A binder for this bacterial winged helix-turn-helix transcriptional regulator faces a mixed surface, where aliphatic side chains lie among arginines, glutamates and histidines. It has to cover the nonpolar groups without leaving their polar neighbours cut off from both water and a bonding partner. All structures and effects described here are computed, and none comes from a binding measurement.

Target sequence: MVRQTASSCTLRDDAGPDPRPVEGPEADAEVAALAKALAHPARVRILRLLTRRNACICGEIVDELELAQSTVSQHLKIMKEAGLIQGEVDGPRVCYCASPRVLRRFKALVGSL

Starting design, a 72-residue minibinder with three helices: SDDFDYNFDNEDGVIMLVIAAYIELADNPDGGLPKKKIKRYLKLLKKAEKKAKEEDVREIAREAIEMAEEAA

This is the structural model for those sequences.
Amino acid sequence: MVRQTASSCTLRDDAGPDPRPVEGPEADAEVAALAKALAHPARVRILRLLTRRNACICGEIVDELELAQSTVSQHLKIMKEAGLIQGEVDGPRVCYCASPRVLRRFKALVGSL
Amino acid sequence: SDDFDYNFDNEDGVIMLVIAAYIELADNPDGGLPKKKIKRYLKLLKKAEKKAKEEDVREIAREAIEMAEEAA
Repeated sequence: MVRQTASSCTLRDDAGPDPRPVEGPEADAEVAALAKALAHPARVRILRLLTRRNACICGEIVDELELAQSTVSQHLKIMKEAGLIQGEVDGPRVCYCASPRVLRRFKALVGSL
Repeated sequence: SDDFDYNFDNEDGVIMLVIAAYIELADNPDGGLPKKKIKRYLKLLKKAEKKAKEEDVREIAREAIEMAEEAA
């Protein structure tokens, strides 16, 4: 209730099971979108790191290092738009966390195949 | 510059650097990046590996270093 984004990277199992169906055209589209978001080995590695930490990774803007911001942002954006990770900019700070709820949903969808 | 421009004492900053380098090296295998950028990544990653407090982060840094050395 206090924070809605970067700090909400805790695993919350108190929400219970997702009631949405795991079969049908909407479920098929959902699993396809999630799978597409993970169809890159680097994105899998990032998700594993974030999931294992059970905490957000927050850092300051790094564009002055000329690290491939557009490439990095695109990968993180793909995962964020699919809901696999959460991200927020708060002043000079950027935070990224895995979304345990979406990951659990993805596992349920895959398990229904 | 080789100076102390990046704050390696910030734990999450070290992690963000390691993630960013890992992504770009993995996206550009077999020398798809300019040599100058690969050399810069090697310097930064070696410092990040020393500064990282978490073993998972050090492991990713080592993997990125290996990718950069193969691409060099």

Each mutant is made from the current lead and compared with it. Target residues are labelled as such, and all others belong to the binder.

## Mutant 1

Together, M16G, I19N, R40K and E63W are predicted to destabilize the complex severely. In the starting design, helix 1 sets M16 against target I57 and I19 against target I46 and L49, while E63 pairs with target R45 and R40 grazes target L65. The mutant has no reliable pose, plausibly because it gives up both nonpolar packing and a salt bridge.

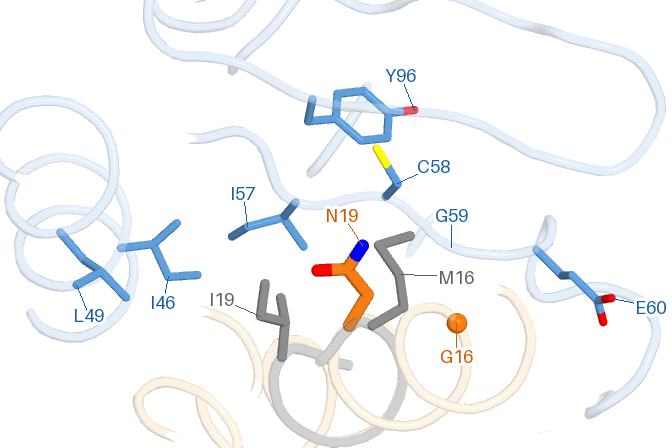
I19N and M16G near target I46, L49 and I57, with old side chains gray, new ones orange and target residues blue. Throughout, dashed lines are the polar contacts of just the one model drawn; the text counts only contacts that most of the models share.

## Mutant 2

D5N with I23M is predicted to stabilize the complex, and this mutant becomes the current lead. Loop residue N5 gains a marginal contact with target E64. M23 meets target I46, V72 and H75 just as isoleucine does, so the contacts leave the gain unexplained, although a flexible, unbranched chain may fit better.

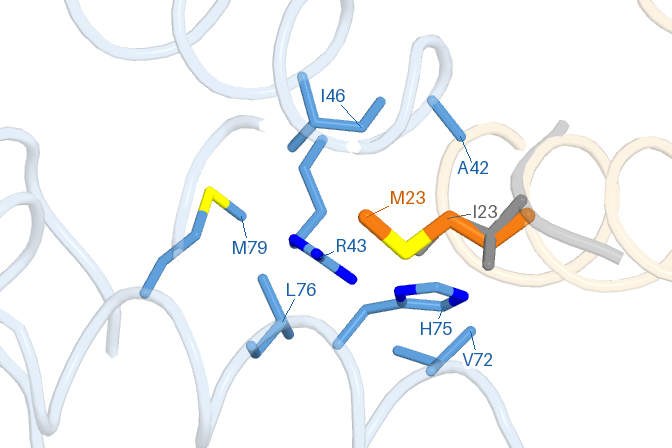
I23M among target I46, V72 and H75.

## Mutant 3

Combining D12I, I19W, L44W and E63F gives a large predicted destabilization. The substitutions remove the carboxylates that pair with target R53 and R45, and introduce bulky rings at positions facing target I46, L49 and L65. Either could matter, but the mutant cannot be placed with confidence.

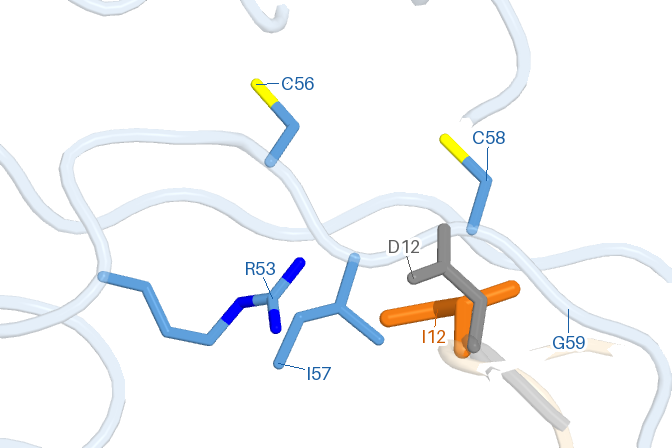
D12I, overlaid on the lead's pose, near target R53, I57 and C58.

## Mutant 4

E54Q and E59Y are predicted to destabilize the complex strongly. Loop residue E54 and helix 3 residue E59 form salt bridges with target R53 and R45, respectively, whereas their neutral replacements only brush these arginines. I60 also loses its packing against target R45. A new hydrogen bond from Y22 to that arginine apparently does not compensate.

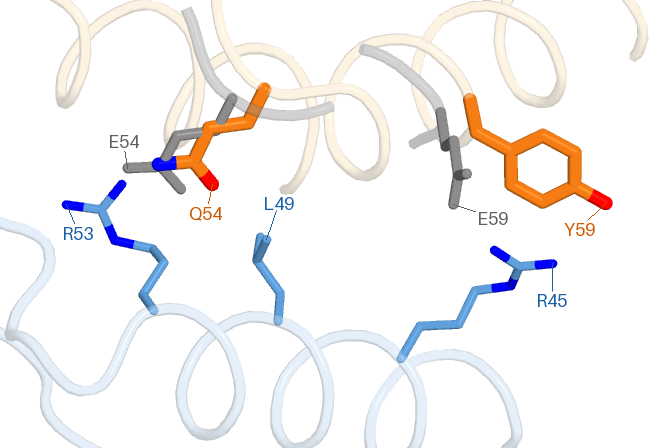
E54Q and E59Y beside target R45, L49 and R53.

## Mutant 5

For D56Y with E63Q, both in helix 3, the prediction is a much less stable complex. Y56 trades a salt bridge to target R52 for packing against target R48 and L49. Q63 holds target R45 by a hydrogen bond alone, and E59 loses its bridge there. Reduced charge pairing is the likely cost.

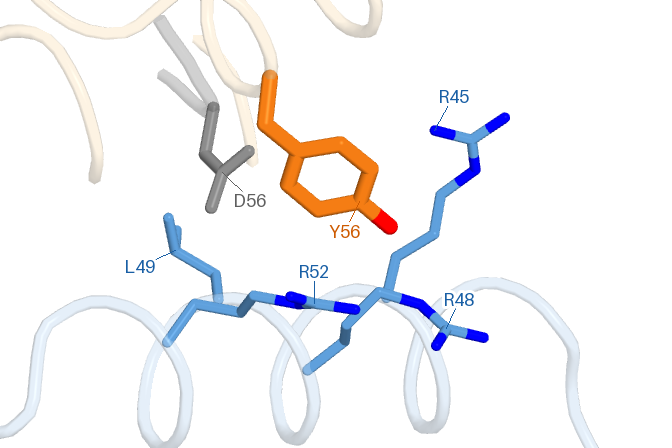
D56Y near target R48, L49 and R52.

## Mutant 6

The pair I19A and M23L is predicted to destabilize the complex greatly. Both original side chains cover target I46 from helix 1. Alanine has far less reach and leucine branches where methionine does not, which could spoil the shared packing, though no dependable pose shows this.

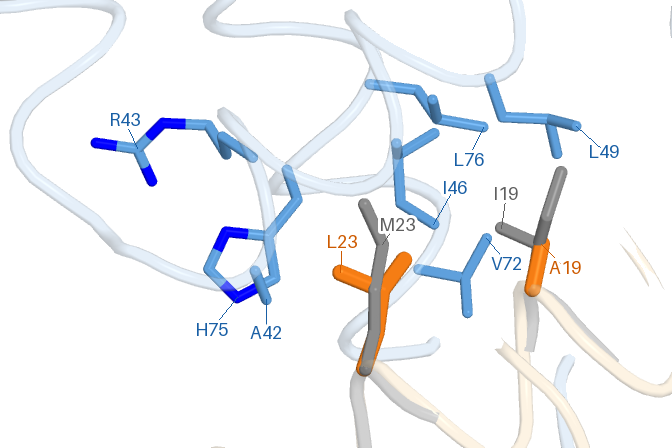
M23L and I19A, overlaid on the lead's pose, around target I46, L49 and V72.

## Mutant 7

N5E plus M23V is predicted to destabilize the complex. Position 5 still only skims target E64. V23 retains target I46, V72 and H75 and adds target A42, so no lost partner explains the result. The short, branched valine may fill the space less well, or E5 may repel the nearby glutamate.

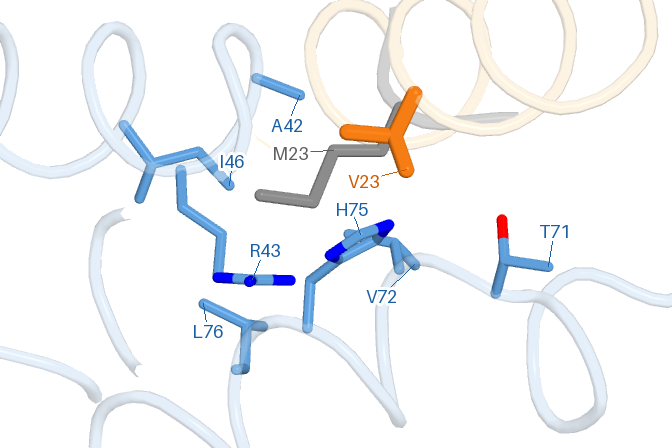
M23V among target A42, I46, V72 and H75.

## Mutant 8

I19M and I60M are predicted to stabilize the complex, and both carry forward in the current lead. M19 keeps target I46 and L49, while position 60 keeps target R45 and exchanges target L49 for target I46. Nearby, D56 gains a salt bridge and a backbone hydrogen bond to target R45, plus packing against target L49, as E59 loses its bridge. The pliable methionines may let helices 1 and 3 settle more favorably.

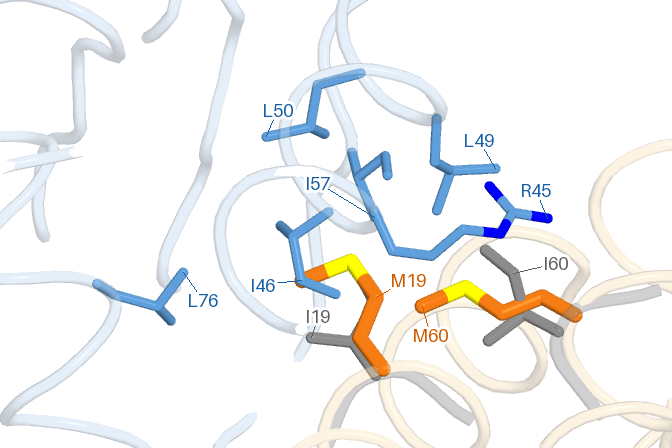
I19M and I60M beside target R45, I46 and L49.

## Mutant 9

With D9H and N10S, predicted stability is essentially unchanged, and the current lead stays. Neither loop position engages the target steadily before or after, which probably explains the tolerance. Elsewhere, E54 gains packing against target R53 and Y6 leaves target L65.

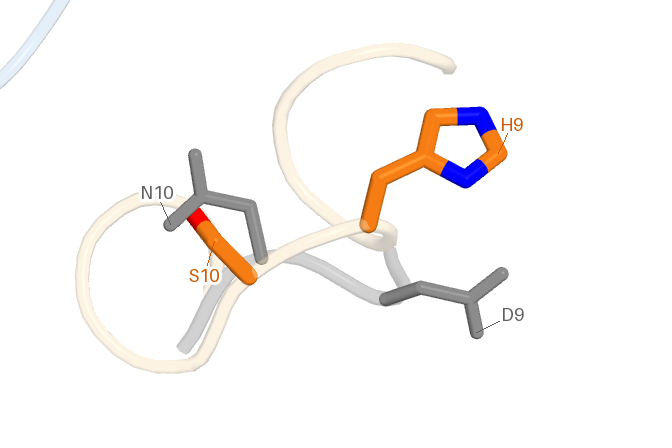
D9H and N10S, with no target residue close enough to draw.

## Mutant 10

L17S, A20M, A26E and K37G together are predicted to destabilize the complex sharply. M20 and E26 press against target V72 and A42, respectively, which the alanines scarcely reach, while S17 and G37 make no lasting contact. Y6 loses target L65, and D56 loses target L49 and its bridge to target R45. Added bulk on helix 1 may disturb the fit elsewhere.

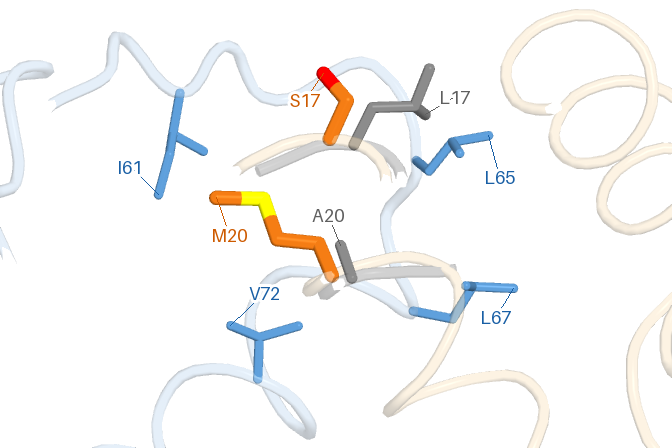
A20M and L17S near target L65, L67 and V72.

## Mutant 11

The set N10S, G13N, E24M and K37S is predicted to stabilize the complex, and all four enter the current lead. None of these positions has a steady contact in the preceding lead. Now M24 lies against target L67, A68 and T71, a largely nonpolar patch that should suit methionine better than glutamate. N13 packs against target E60 and hydrogen-bonds to its backbone, as does Y6, which leaves target L65. Since S10 and S37 remain unengaged, positions 13 and 24 are the likelier contributors, though neither is tested alone.

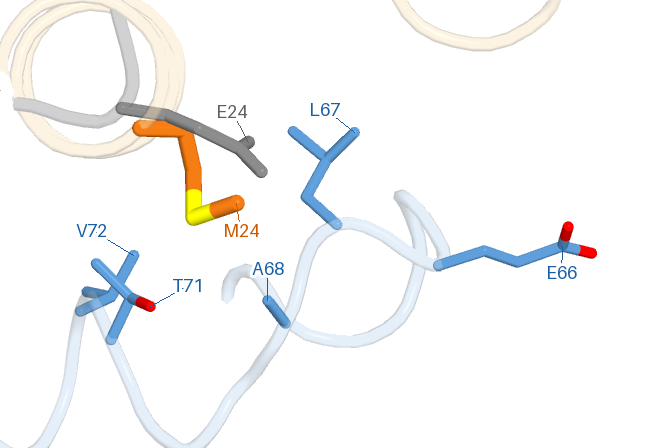
E24M beside target L67, A68 and T71.

## Mutant 12

M23Q and L44K bring a steep predicted destabilization. Q23 keeps most of methionine's partners but loses target L76 and puts an amide against nonpolar target I46 and V72. On helix 2, K44 hardly reaches target L65, which leucine covers. Y6 also loses packing against target E60. Both substituted sites appear to prefer hydrophobic side chains.

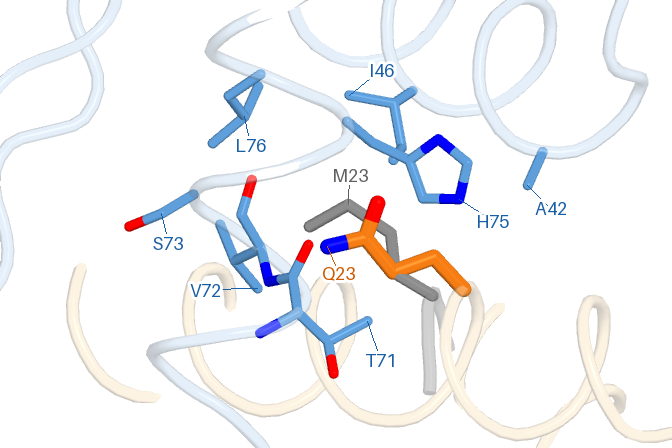
M23Q among target I46, V72, H75 and L76.

## Mutant 13

M16I, L17V, A21V and Y41F are jointly predicted to destabilize the complex. I16 keeps target I57 and G59 and adds target I61, but no longer reaches target strand residues V94 and Y96. V17 grazes target V62, V21 meets target L65, and position 41 moves from target L67 to target L65. N13 loses packing against target E60. As all the replacements are nonpolar, shape and reach seem to matter.

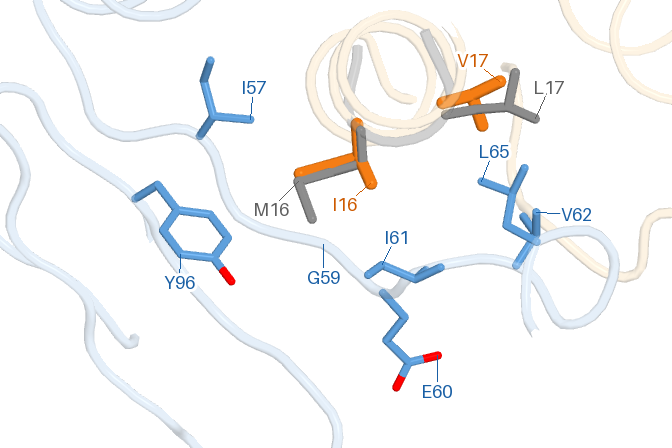
M16I and L17V near target I57, V62 and Y96.

## Mutant 14

D12R with E63D is predicted to destabilize the complex heavily. D63 preserves the bridge to target R45, but R12 loses the bridge to target R53, the packing against target I57 and the hydrogen bond to the target C58 backbone. The binder shifts, and Y6, N13 and D56 lose contacts. Charge reversal beside an arginine is the more probable cause.

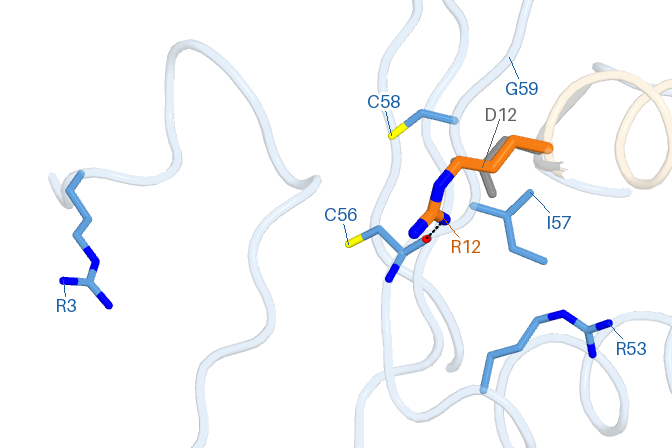
D12R near target R53, I57 and C58.

## Mutant 15

Introducing N7Q, A20L, M23L and M60F makes the predicted complex far less stable, with no trustworthy pose. In the current lead, N7 is peripheral, A20 lies close to target V62 and V72, and M60 rests on target R45 and L49. Crowding is one possible cause. M23L recurs from mutant 6, but is not isolated in either case.

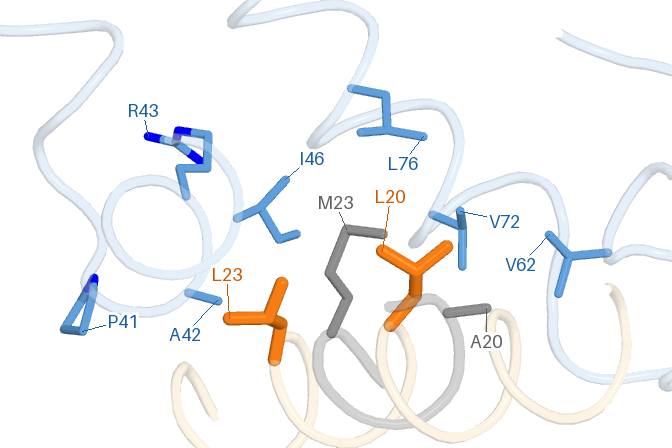
M23L and A20L, overlaid on the lead's pose, near target I46, V62 and V72.

## Mutant 16

Y6N, N13R, A26E and E63D are predicted to destabilize the complex severely. Both residues that hydrogen-bond to the target E60 backbone are replaced, a charge appears near target A42, and the acid facing target R45 is shortened. No reliable pose emerges to separate these effects.

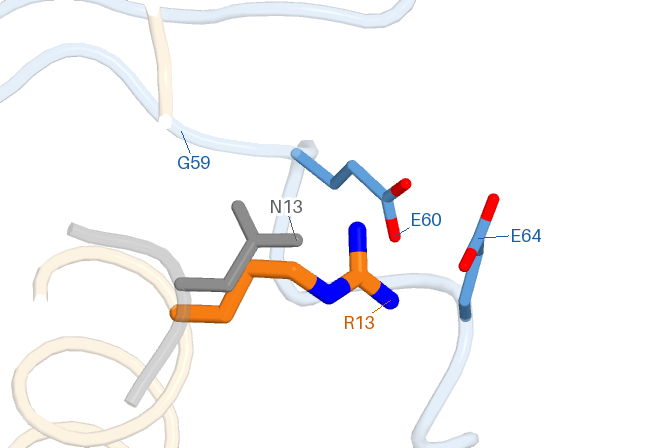
N13R, overlaid on the lead's pose, near target G59, E60 and E64.

## Mutant 17

For I15L and D56E, the predicted destabilization is large. L15 keeps target R53 and I57, and E56 keeps the bridges to target R45 and R52 but lacks the backbone hydrogen bond to target R45. Both now contact target L49, which M19 loses. With charge and hydrophobicity conserved, the result suggests tight geometric requirements here.

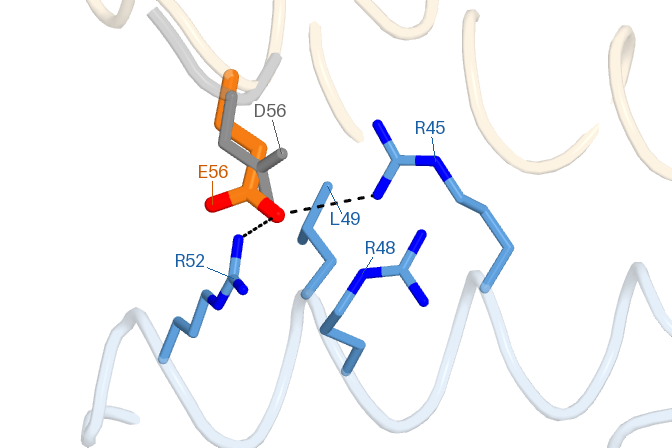
D56E beside target R45, L49 and R52.

## Mutant 18

D12Q and M19Y are predicted to destabilize the complex strongly. Q12 retains aspartate's packing and backbone hydrogen bond but cannot form the salt bridge to target R53. Y19 leaves target L49 and hydrogen-bonds to the backbone of target R45, while D56 loses its links to that arginine and N13 its packing against target E60. Lost charge and aromatic bulk may both contribute.

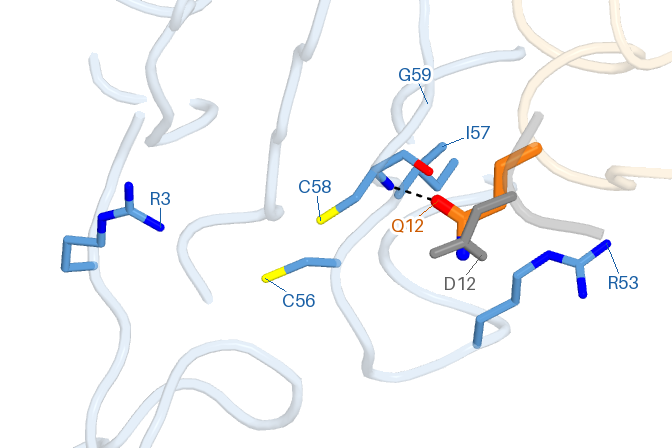
D12Q near target R53, I57 and C58.

## Mutant 19

R40M combined with M60W is predicted to destabilize the complex. M40 packs against target E64, W60 adds target A42, and L17 gains target V62. However, M19 loses packing against target L49, M16 against target Y96, and N13 against target E60. The large indole may gain its contact at the expense of helix 1.

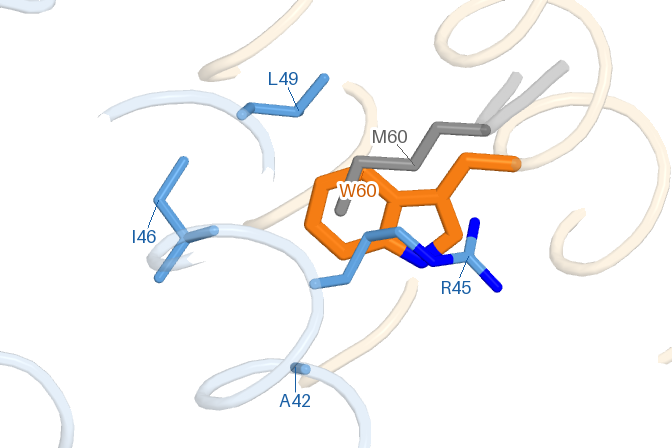
M60W among target A42, R45, I46 and L49.

## Final design

The best design is mutant 11, which carries D5N, N10S, G13N, I19M, I23M, E24M, K37S and I60M. Its complex is predicted to be far more stable than the starting one, and its interface is modelled with confidence.

Final sequence: SDDFNYNFDSEDNVIMLVMAAYMMLADNPDGGLPKKSIKRYLKLLKKAEKKAKEEDVREMAREAIEMAEEAA

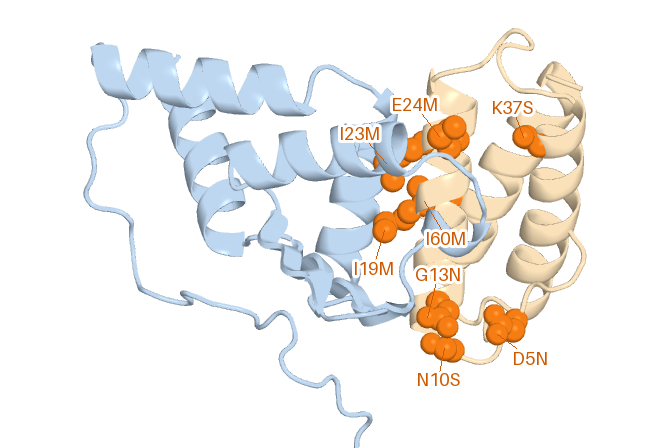
The whole final complex, with the target pale blue, the binder pale orange and side chains that differ from the start as orange spheres.

## What the target favors

The predictions favor long, flexible, nonpolar side chains along helix 1. Methionine at position 16 reaches the target's strands, at 19 and 23 surrounds target I46, and at 24 covers target L67, A68 and T71. Y22, Y41, L44 and M60 extend this packing.

Around that core, they favor acids facing the arginines: D12 and E54 for target R53, D56 for target R45 and R52, and E63 for target R45. Hydrogen bonds complete the interface, from D27 to target H40 and H75, and from Y6, D12 and N13 to the target's strand backbone.

They disfavor neutralizing or reversing the arginine-facing acids, placing small or polar residues at 16, 19 or 23, adding aromatic bulk at 19 or 60, and enlarging A20. Even the conservative pair I15L and D56E is poorly tolerated. Because every mutant combines substitutions, each single-position preference remains an inference.